The binder covered a surface of mycobacterial alkyl hydroperoxide reductase made up largely of loops, with short stretches of helix and strand among them. Hydrophobic side chains, prolines and glycines lay there alongside polar and positively charged residues. Every structure and every effect on binding described here came from prediction, and none was measured.

The target had the sequence MAGVVLTTLATGCSSGRDAVAQGGTFEFVSPGGKTDIYYNPPSGRGRPGPLSGPDLADPAHPLSLDDPIFAGRVVVINIWGQWCGPCRAEVSQLQQVYDATRDAGVSFVGIDVRDSNRQAALDFVNDRHVTFPSIYDPAMRTLIAFGGKYPTTVIPSTLVLDRQHRVAAVFLRELLAADLQPVVQKVAHE

The starting design, a minibinder of 65 residues, was MKFKTYSEALEYVKKEVAKISPKAKLKVFRAKDDEGVAYNFIYELNGIEYFLGYAEVEDLELEGI

Structure prediction before any mutation:
Amino acid sequence: MAGVVLTTLATGCSSGRDAVAQGGTFEFVSPGGKTDIYYNPPSGRGRPGPLSGPDLADPAHPLSLDDPIFAGRVVVINIWGQWCGPCRAEVSQLQQVYDATRDAGVSFVGIDVRDSNRQAALDFVNDRHVTFPSIYDPAMRTLIAFGGKYPTTVIPSTLVLDRQHRVAAVFLRELLAADLQPVVQKVAHE
Amino acid sequence: MKFKTYSEALEYVKKEVAKISPKAKLKVFRAKDDEGVAYNFIYELNGIEYFLGYAEVEDLELEGI
């Protein structure tokens, strides 16, 4: 197929189903064939349930999507583990996007899953100079926030929440800054 | 909702997954953290896995579903 493909999403359809179009779409093949999922227009987006858990760096204090520091901001949620090769490979790219977008009203929150050794996960984020916080969630309890509506068990996965904290995009794959930054910037200027 | 046995919890979750789609497949795994051990309930549909919820092994109180 040669040519530009326009993807049309039906208004009010917010399920994980893609409208397949030619060209212009970046996909990795996963079981089921879709890695990049967009929810448009904004009025059709849904919100995750409550997302809260122990801060990886300060486990006595919970980190919550409802914290005032996230109010009115785009939130990029990255589900990762230090054991995960693709997660390790993408983290500098995610940090680059955070550095480039934080002053435009974008926050990042990690969810560290399946790391039974908290110190190993903490050492990883410190060694890689990650400056955004993560929830420590080795048992994946906090993924209930996505409640069967958003695919989140592929590691790494990244969700982009708009300024009203509705799910605007889901990526079921390793990302480069060039994959993520334009999406985050677009969502931040909606 | 609490259950007395794992088998009762599993049967309940199987029924809930069937309501989503007759093609949906339930997957269950155990995960551990500082709070304890949980059964995590996932369904797979068309090659994509969705997290449904969990139940603590200790008291079998279902969260999510």
């Amino acid at each position: 197929m040669a040519g530009v493909v326009l993807t049309t999403l039906a208004t009010g359809c917010s399920s994980g189903r893609d409208a397949v179009a030619q060209g212009g779409t970046f996909e990795f093949v996963s079981p089921g064939g879709k890695t990049d999922i967009y929810y448009n227009p904004p009025s059709g987006r849904g919100r995750p349930g409550p997302l809260s858990g122990p801060d990886l760096a300060d486990p006595a204090h919970p980190l919550s999507l409802d914290d005032p520091i996230f109010a009115g901001r785009v939130v990029v949620i990255n589900i990762w583990g230090q054991w995960c090769g693709p997660c390790r490979a993408e983290v500098s790219q995610l940090q680059q996007v955070y550095d480039a977008t934080r002053d435009a009203g974008v926050s990042f929150v990690g969810i560290d899953v399946r790391d039974s050794n908290r110190q190993a996960a903490l050492d990883f984020v410190n060694d890689r100079h990650v400056t955004f916080p993560s929830i420590y969630d080795p048992a994946m309890r906090t993924l209930i926030a996505f409640g069967g509506k958003y695919p989140t068990t592929v590691i790494p996965s990244t969700l982009v929440l708009d300024r009203q904290h509705r799910v605007a995009a889901v990526f079921l794959r390793e990302l480069l800054a060039a994959d993520l930054q334009p999406v985050v910037q677009k969502v931040a200027h909606e | 909702m609490k259950f007395k046995t794992y088998s009762e919890a599993l049967e309940y979750v199987k029924k809930e997954v069937a309501k989503i789609s007759p093609k949906a497949k339930l997957k269950v795994f155990r995960a551990k953290d500082d709070e304890g051990v949980a059964y995590n309930f996932i369904y797979e549909l068309n090659g994509i896995e969705y997290f449904l919820g969990y139940a603590e092994v200790e008291d079998l109180e279902l969260e999510g579903i």

This design had no reliably predicted position on the target. Each mutant was made from, and compared with, the best design so far, here called the reference.

The first mutant carried F29→L in the binder's first strand, where the phenylalanine had no dependable contacts. After this change, the binder was predicted to bind about as before. Its placement remained uncertain with the smaller hydrophobic residue, and the starting design stayed the reference.

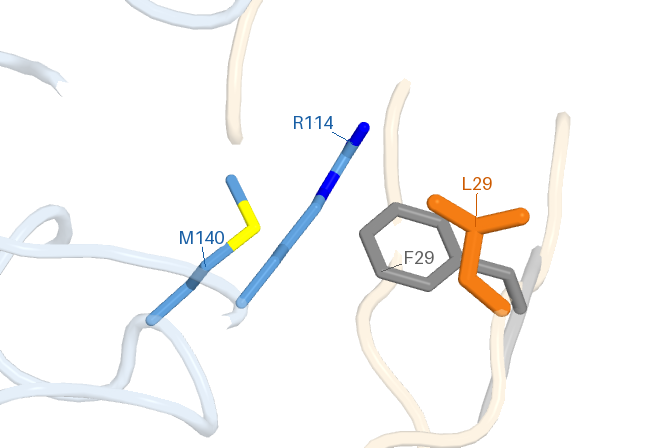
F29→L beside target R114 and M140, with the old side chain in gray, the new one in orange and target residues in blue. Here and below, any dashes link polar atoms that lie close in one sampled model; the discussion ignores those that don't recur across predictions.

N40→R and G53→E altered the second and third strands, at positions with no established partners. The modeled pair appeared to impair binding. Neither new residue found a definite contact. Long, charged side chains may have suited these sites poorly, although their effects could not be separated.

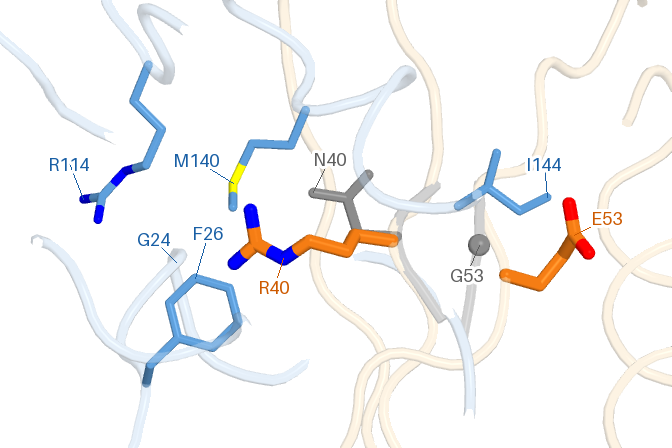
N40→R and G53→E with target F26, R114, M140 and I144, the old binder laid onto the new pose.

I42→R and Y54→Q replaced two bulky residues in the same strands, again without known contacts. Set against the reference, this mutant was computed to be the inferior binder. It too lacked a settled position, so the loss of hydrophobic surface was only a plausible explanation.

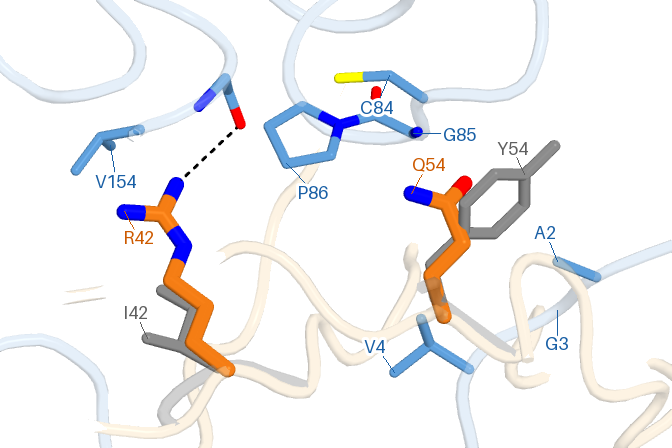
I42→R and Y54→Q with target C84, P86, V154 and I155, the old binder laid onto the new pose.

I48→N put an amide in the third strand in place of an isoleucine with no assignable partner. Predicted binding afterwards was much the same. The asparagine lay against target P151, but this contact apparently added too little to matter, and the change was not kept.

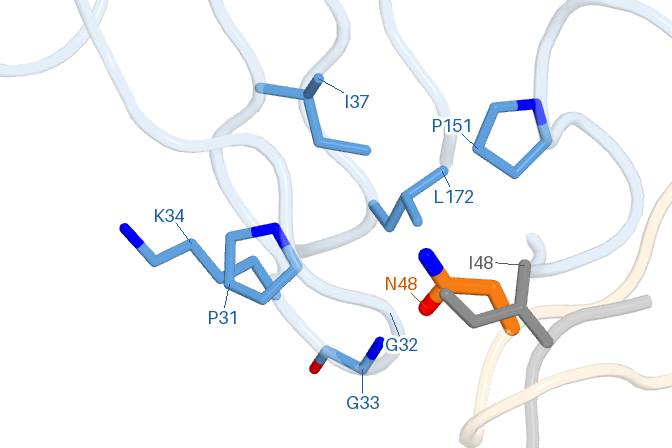
I48→N among target P31, K34, I37, P151 and L172.

D33→E lengthened an acidic residue in the first strand, and Y50→N removed a ring from the third. Neither original residue had a reliable contact. In the model, the combination appeared to weaken binding. The binder still could not be placed with confidence, leaving no structural explanation.

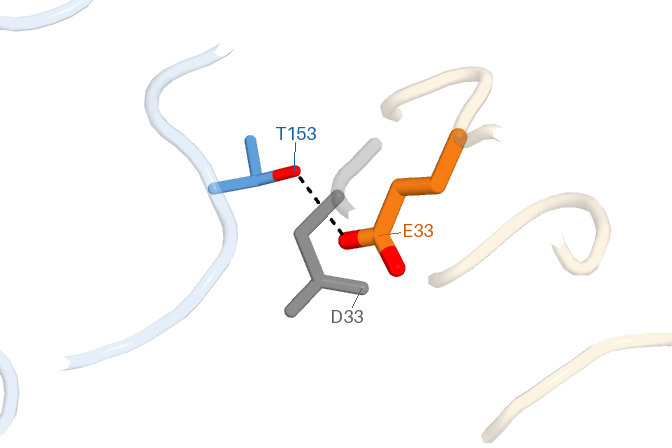
D33→E near target T153, the old binder laid onto the new pose.

Y50→N was then made alone, in the same poorly placed starting design. Its computed binding was practically indistinguishable from that of the reference, and no definite contact emerged. The preceding loss therefore probably arose from D33→E or from the two changes together.

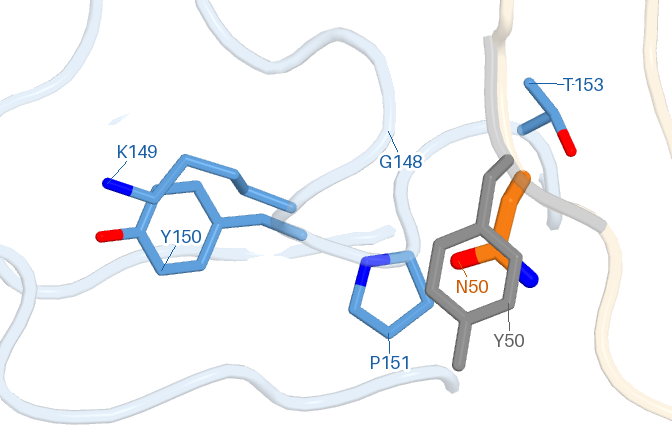
Y50→N beside target G148, K149, Y150, P151 and T153.

F29→L returned in combination with N46→S, in a binder loop, neither site having a known partner. With both changes, the binder was expected to bind roughly as before. Its position was still unresolved, and the starting design remained the reference.

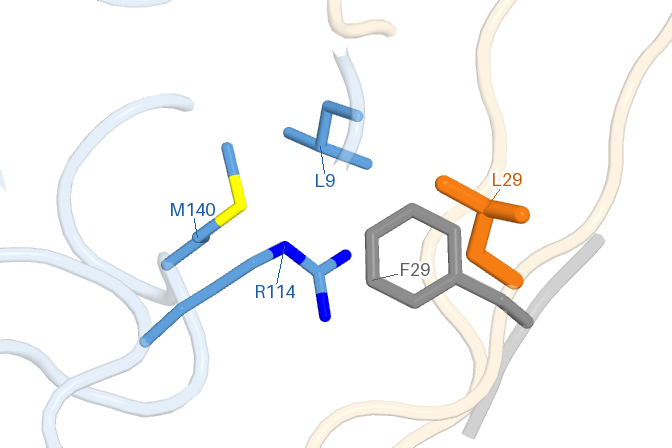
F29→L in the double mutant, with target L9, R114 and M140.

A38→W introduced a large ring into the second strand, where the alanine had no identifiable contact. The modeled change appeared to enhance binding. The tryptophan rested against target R141. An indole offers a broad, electron-rich face to an arginine side chain, and this probably gave the binder an anchor. The mutant became the reference.

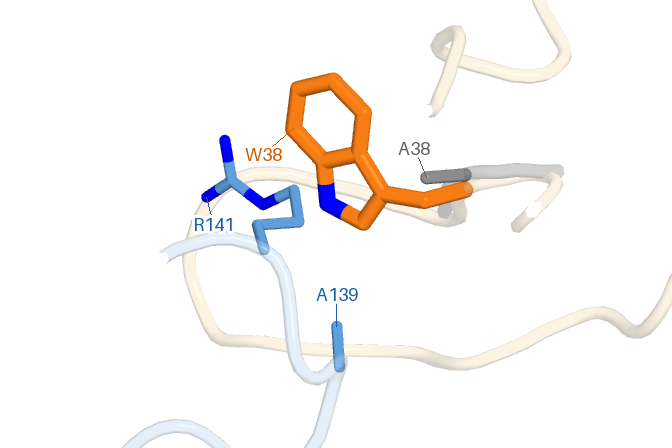
A38→W with target A139 and R141, the old binder laid onto the new pose.

Y6→L altered a residue of the binder's helix that had no consistent target contact, while W38→Y replaced the ring lying on target R141. Against the reference, predicted binding was inferior, and the binder lost its defined position. Tyrosine may have been too small a substitute for tryptophan, or Y6 may have supported the fold. W38 and Y6 were retained.

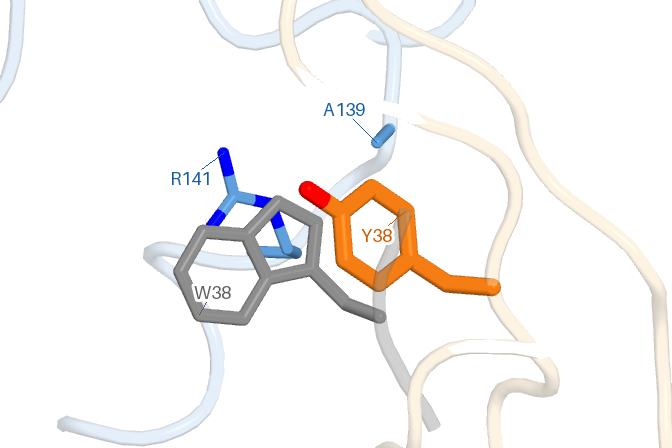
W38→Y beside target A139 and R141.

I48→Y and F51→M both lay in the third strand. In the reference, I48 touched target P151, and F51 lay against target M140, L143 and I144. After these changes, the binder was predicted to bind far more tightly. It shifted on the target, and Y48 reached target P31, I37, P151 and L172 while hydrogen bonding to the backbone of K34. M51 contacted target L143 and formed a backbone-to-backbone hydrogen bond with G148. Tyrosine probably combined packing with a polar contact in a way that neither isoleucine nor asparagine could, and the flexible methionine may have let the strand settle closer. Neither could be credited alone, and both were carried forward.

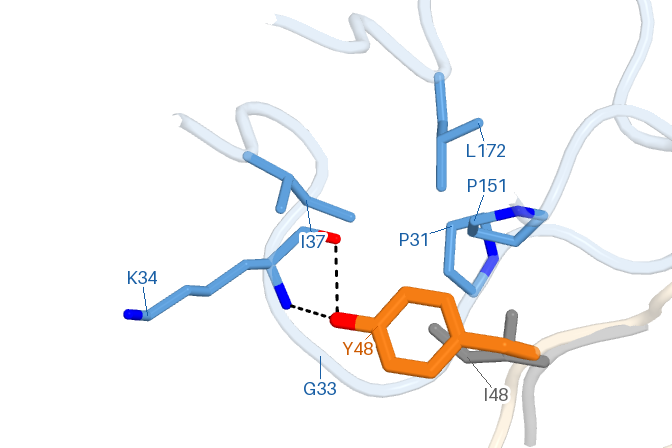
I48→Y among target P31, K34, I37, P151 and L172, the old binder laid onto the new pose.

M51→E placed a charge on the residue that met target L143 and G148, and G64→V enlarged a loop residue that only grazed target I144. The modeled pair appeared to impair binding severely, and no reliable complex remained. Burying a carboxylate against a hydrophobic patch was the likely cost, although valine may also have strained a backbone that needed glycine.

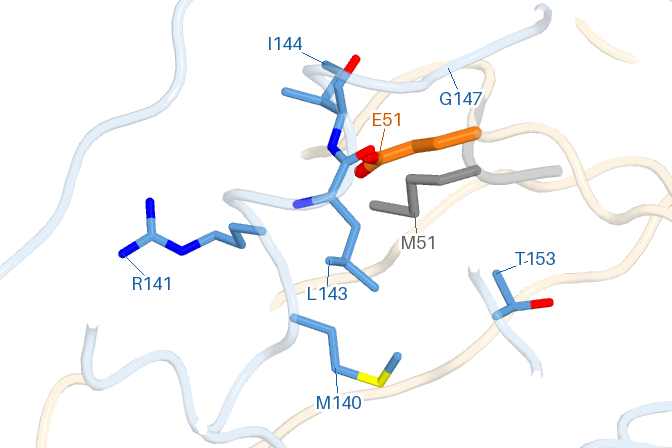
M51→E with target M140, R141, L143 and I144, the mutant laid onto the earlier design's pose.

Y54→I replaced a third-strand ring lying on target R141 and I144, and D59→T changed a loop residue with no regular target contact. Computed binding was superior to that of the reference. I54 kept both partners and T59 gained none, but the binder moved, and its M51 now also reached target M140 and I144. The smaller isoleucine may have allowed a closer fit against the target helix, though a contribution from T59 could not be excluded. This mutant became the reference.

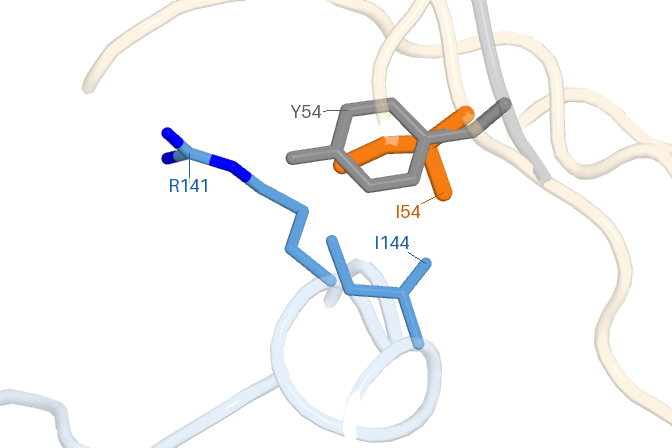
Y54→I against target R141 and I144.

R30→N shortened a first-strand residue that brushed target R114, and Y50→V removed a ring lying along target G148, K149, Y150 and P151. Afterwards, the binder was predicted to bind much more loosely. N30 had no lasting contact, and V50 kept its predecessor's partners except K149. The binder shifted, forming some contacts elsewhere, but its Y43 lost both packing and a hydrogen bond with target G148. Valine probably covered this loop less well, although R30→N may have contributed. The earlier tolerance of Y50→N was consistent with this reading, since that binder had no settled interface to lose.

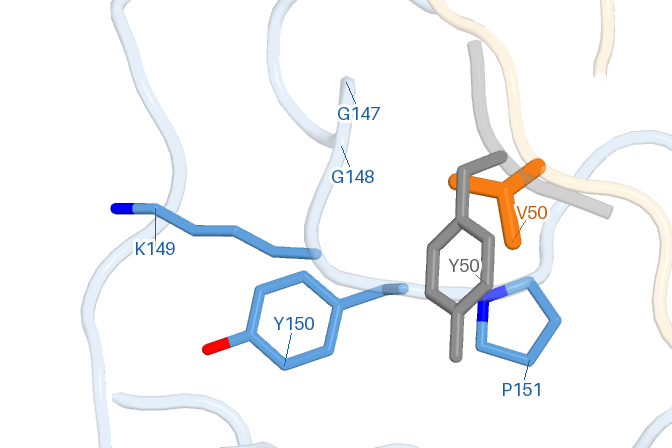
Y50→V along target G147, G148, K149, Y150 and P151.

N40→V replaced a second-strand asparagine that hydrogen bonded to the backbone of target A139. In the model, it appeared to strengthen binding. Valine packed against A139 instead, and the binder repositioned. Its F29 left target F26 for R114 and M140, and its E49 gained target V154, while binder D33 lost target A139 and binder Y43 lost its hydrogen bond to target G148. A compact, nonpolar residue that favors strands apparently suited this site better than an amide, even at the price of hydrogen bonds. The change was carried forward.

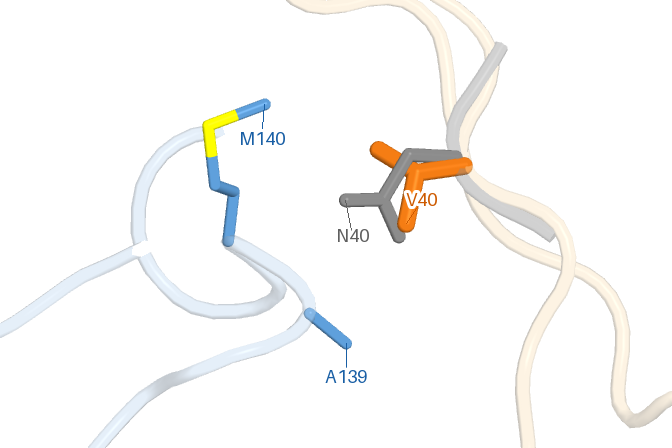
N40→V with target A139 and M140, the old binder laid onto the new pose.

E63→R reversed the charge of a fourth-strand residue that formed a salt bridge with target R141. Compared with the reference, the mutant was computed to be a far inferior binder. R63 sat close to R141, so repulsion had probably replaced attraction. Binder V40 also lost target A139, and a contact gained between binder I54 and target I144 did not compensate.

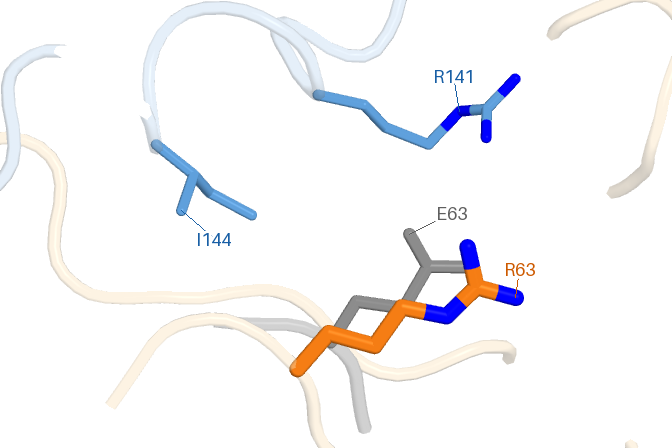
E63→R beside target R141 and I144.

L45→N changed a second-strand residue without a steady target partner, and E63→K again replaced the glutamate paired with target R141. Following these changes, the binder was expected to bind more loosely. N45 found no partner, and K63 merely skimmed target I144. The binder shifted, and its V40 and M51 lost target A139 and M140, respectively. Loss of the salt bridge was the probable cause. The penalty was smaller than with arginine, perhaps because lysine avoided a close approach to R141, although L45→N complicated the comparison.

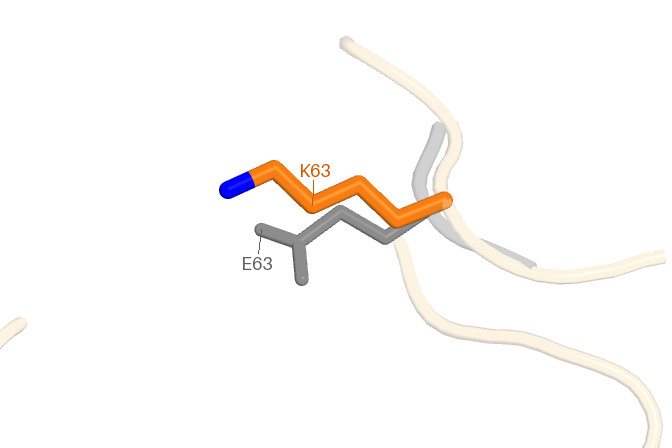
E63→K, with the old binder laid onto the new pose and no target residue near enough to be drawn.

Y43→R replaced a second-strand ring that by now made only marginal contact with target G148. The modeled change appeared to impair binding greatly. Arginine hydrogen bonded to the backbone of G148, but the binder moved. Its V40 and I42 lost target A139 and T153, respectively, and its E49 exchanged a backbone-to-backbone hydrogen bond with target T152 for a backbone hydrogen bond to T153. The tyrosine may therefore have mattered chiefly in holding the binder's sheet in position.

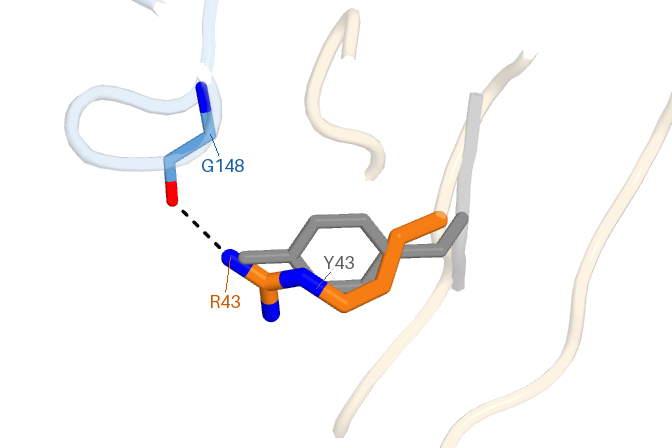
Y43→R beside target G148, the old binder laid onto the new pose.

E49→H altered a third-strand residue that paired with the backbone of target T152, hydrogen bonded to T153 and touched V154. E63→D shortened the partner of target R141. Against the reference, predicted binding was far inferior. In the shifted complex, H49 kept target V154 and made a backbone hydrogen bond to T153, but the T152 pairing disappeared. D63 only grazed target I144, and binder V40 again lost target A139. Aspartate was probably too short to reach R141 despite its charge, though either change could have caused the loss.

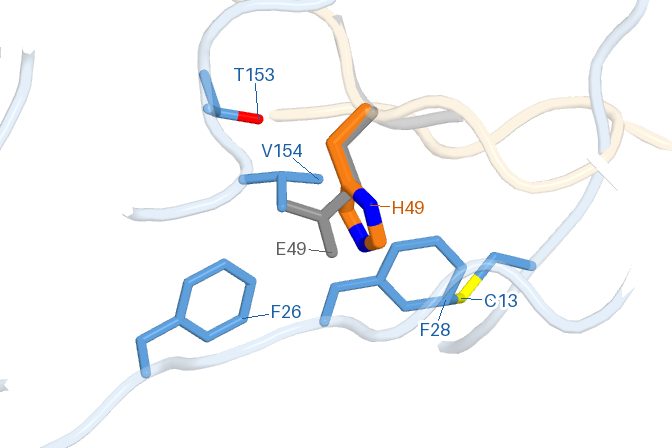
E49→H with target F26, F28, T153 and V154, the old binder laid onto the new pose.

The best design overall was the reference established by N40→V, which also carried A38→W, I48→Y, F51→M, Y54→I and D59→T. It was predicted to bind far better than the starting design, with a confidently modeled interface. Its sequence was MKFKTYSEALEYVKKEVAKISPKAKLKVFRAKDDEGVWYVFIYELNGYEYMLGIAEVETLELEGI

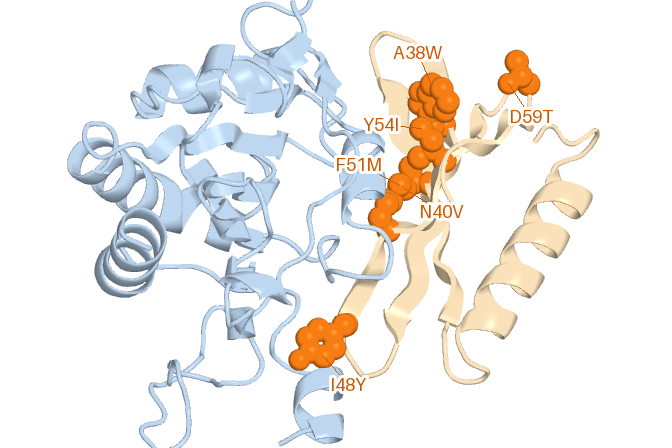
The whole final complex, with the target in pale blue, the binder in pale orange and side chains that differ from the start as orange spheres.

Taken together, the predictions favored a binder whose strands spanned two neighboring parts of the target. The first ran from P138 to I144. There, target R141 was best met by tryptophan at binder position 38, isoleucine at 54 and salt bridges from glutamates at 63 and 35, the latter never varied. The adjoining nonpolar surface favored a compact valine at 40 against target A139 and methionine at 51 against M140, L143 and I144, with binder F29 covering target R114 and M140.

The second part was the target loop from G148 to V154. It favored tyrosine at binder position 48, packing on target P151 and L172 and bonding to the backbone of K34, and another tyrosine at 50 lying along the loop. Binder E49 supplied hydrogen bonds to target T152 and T153, with binder I42 packed against T153.

The predictions argued against positive charge near target R141 and against arginine in place of binder Y43. Less directly, since these changes came in pairs, they disfavored charge on the hydrophobic patch, smaller residues at binder positions 38 and 50, histidine at 49 and a shorter acid at 63. An added hydrogen bond brought no predicted benefit when it came at the expense of the surrounding packing.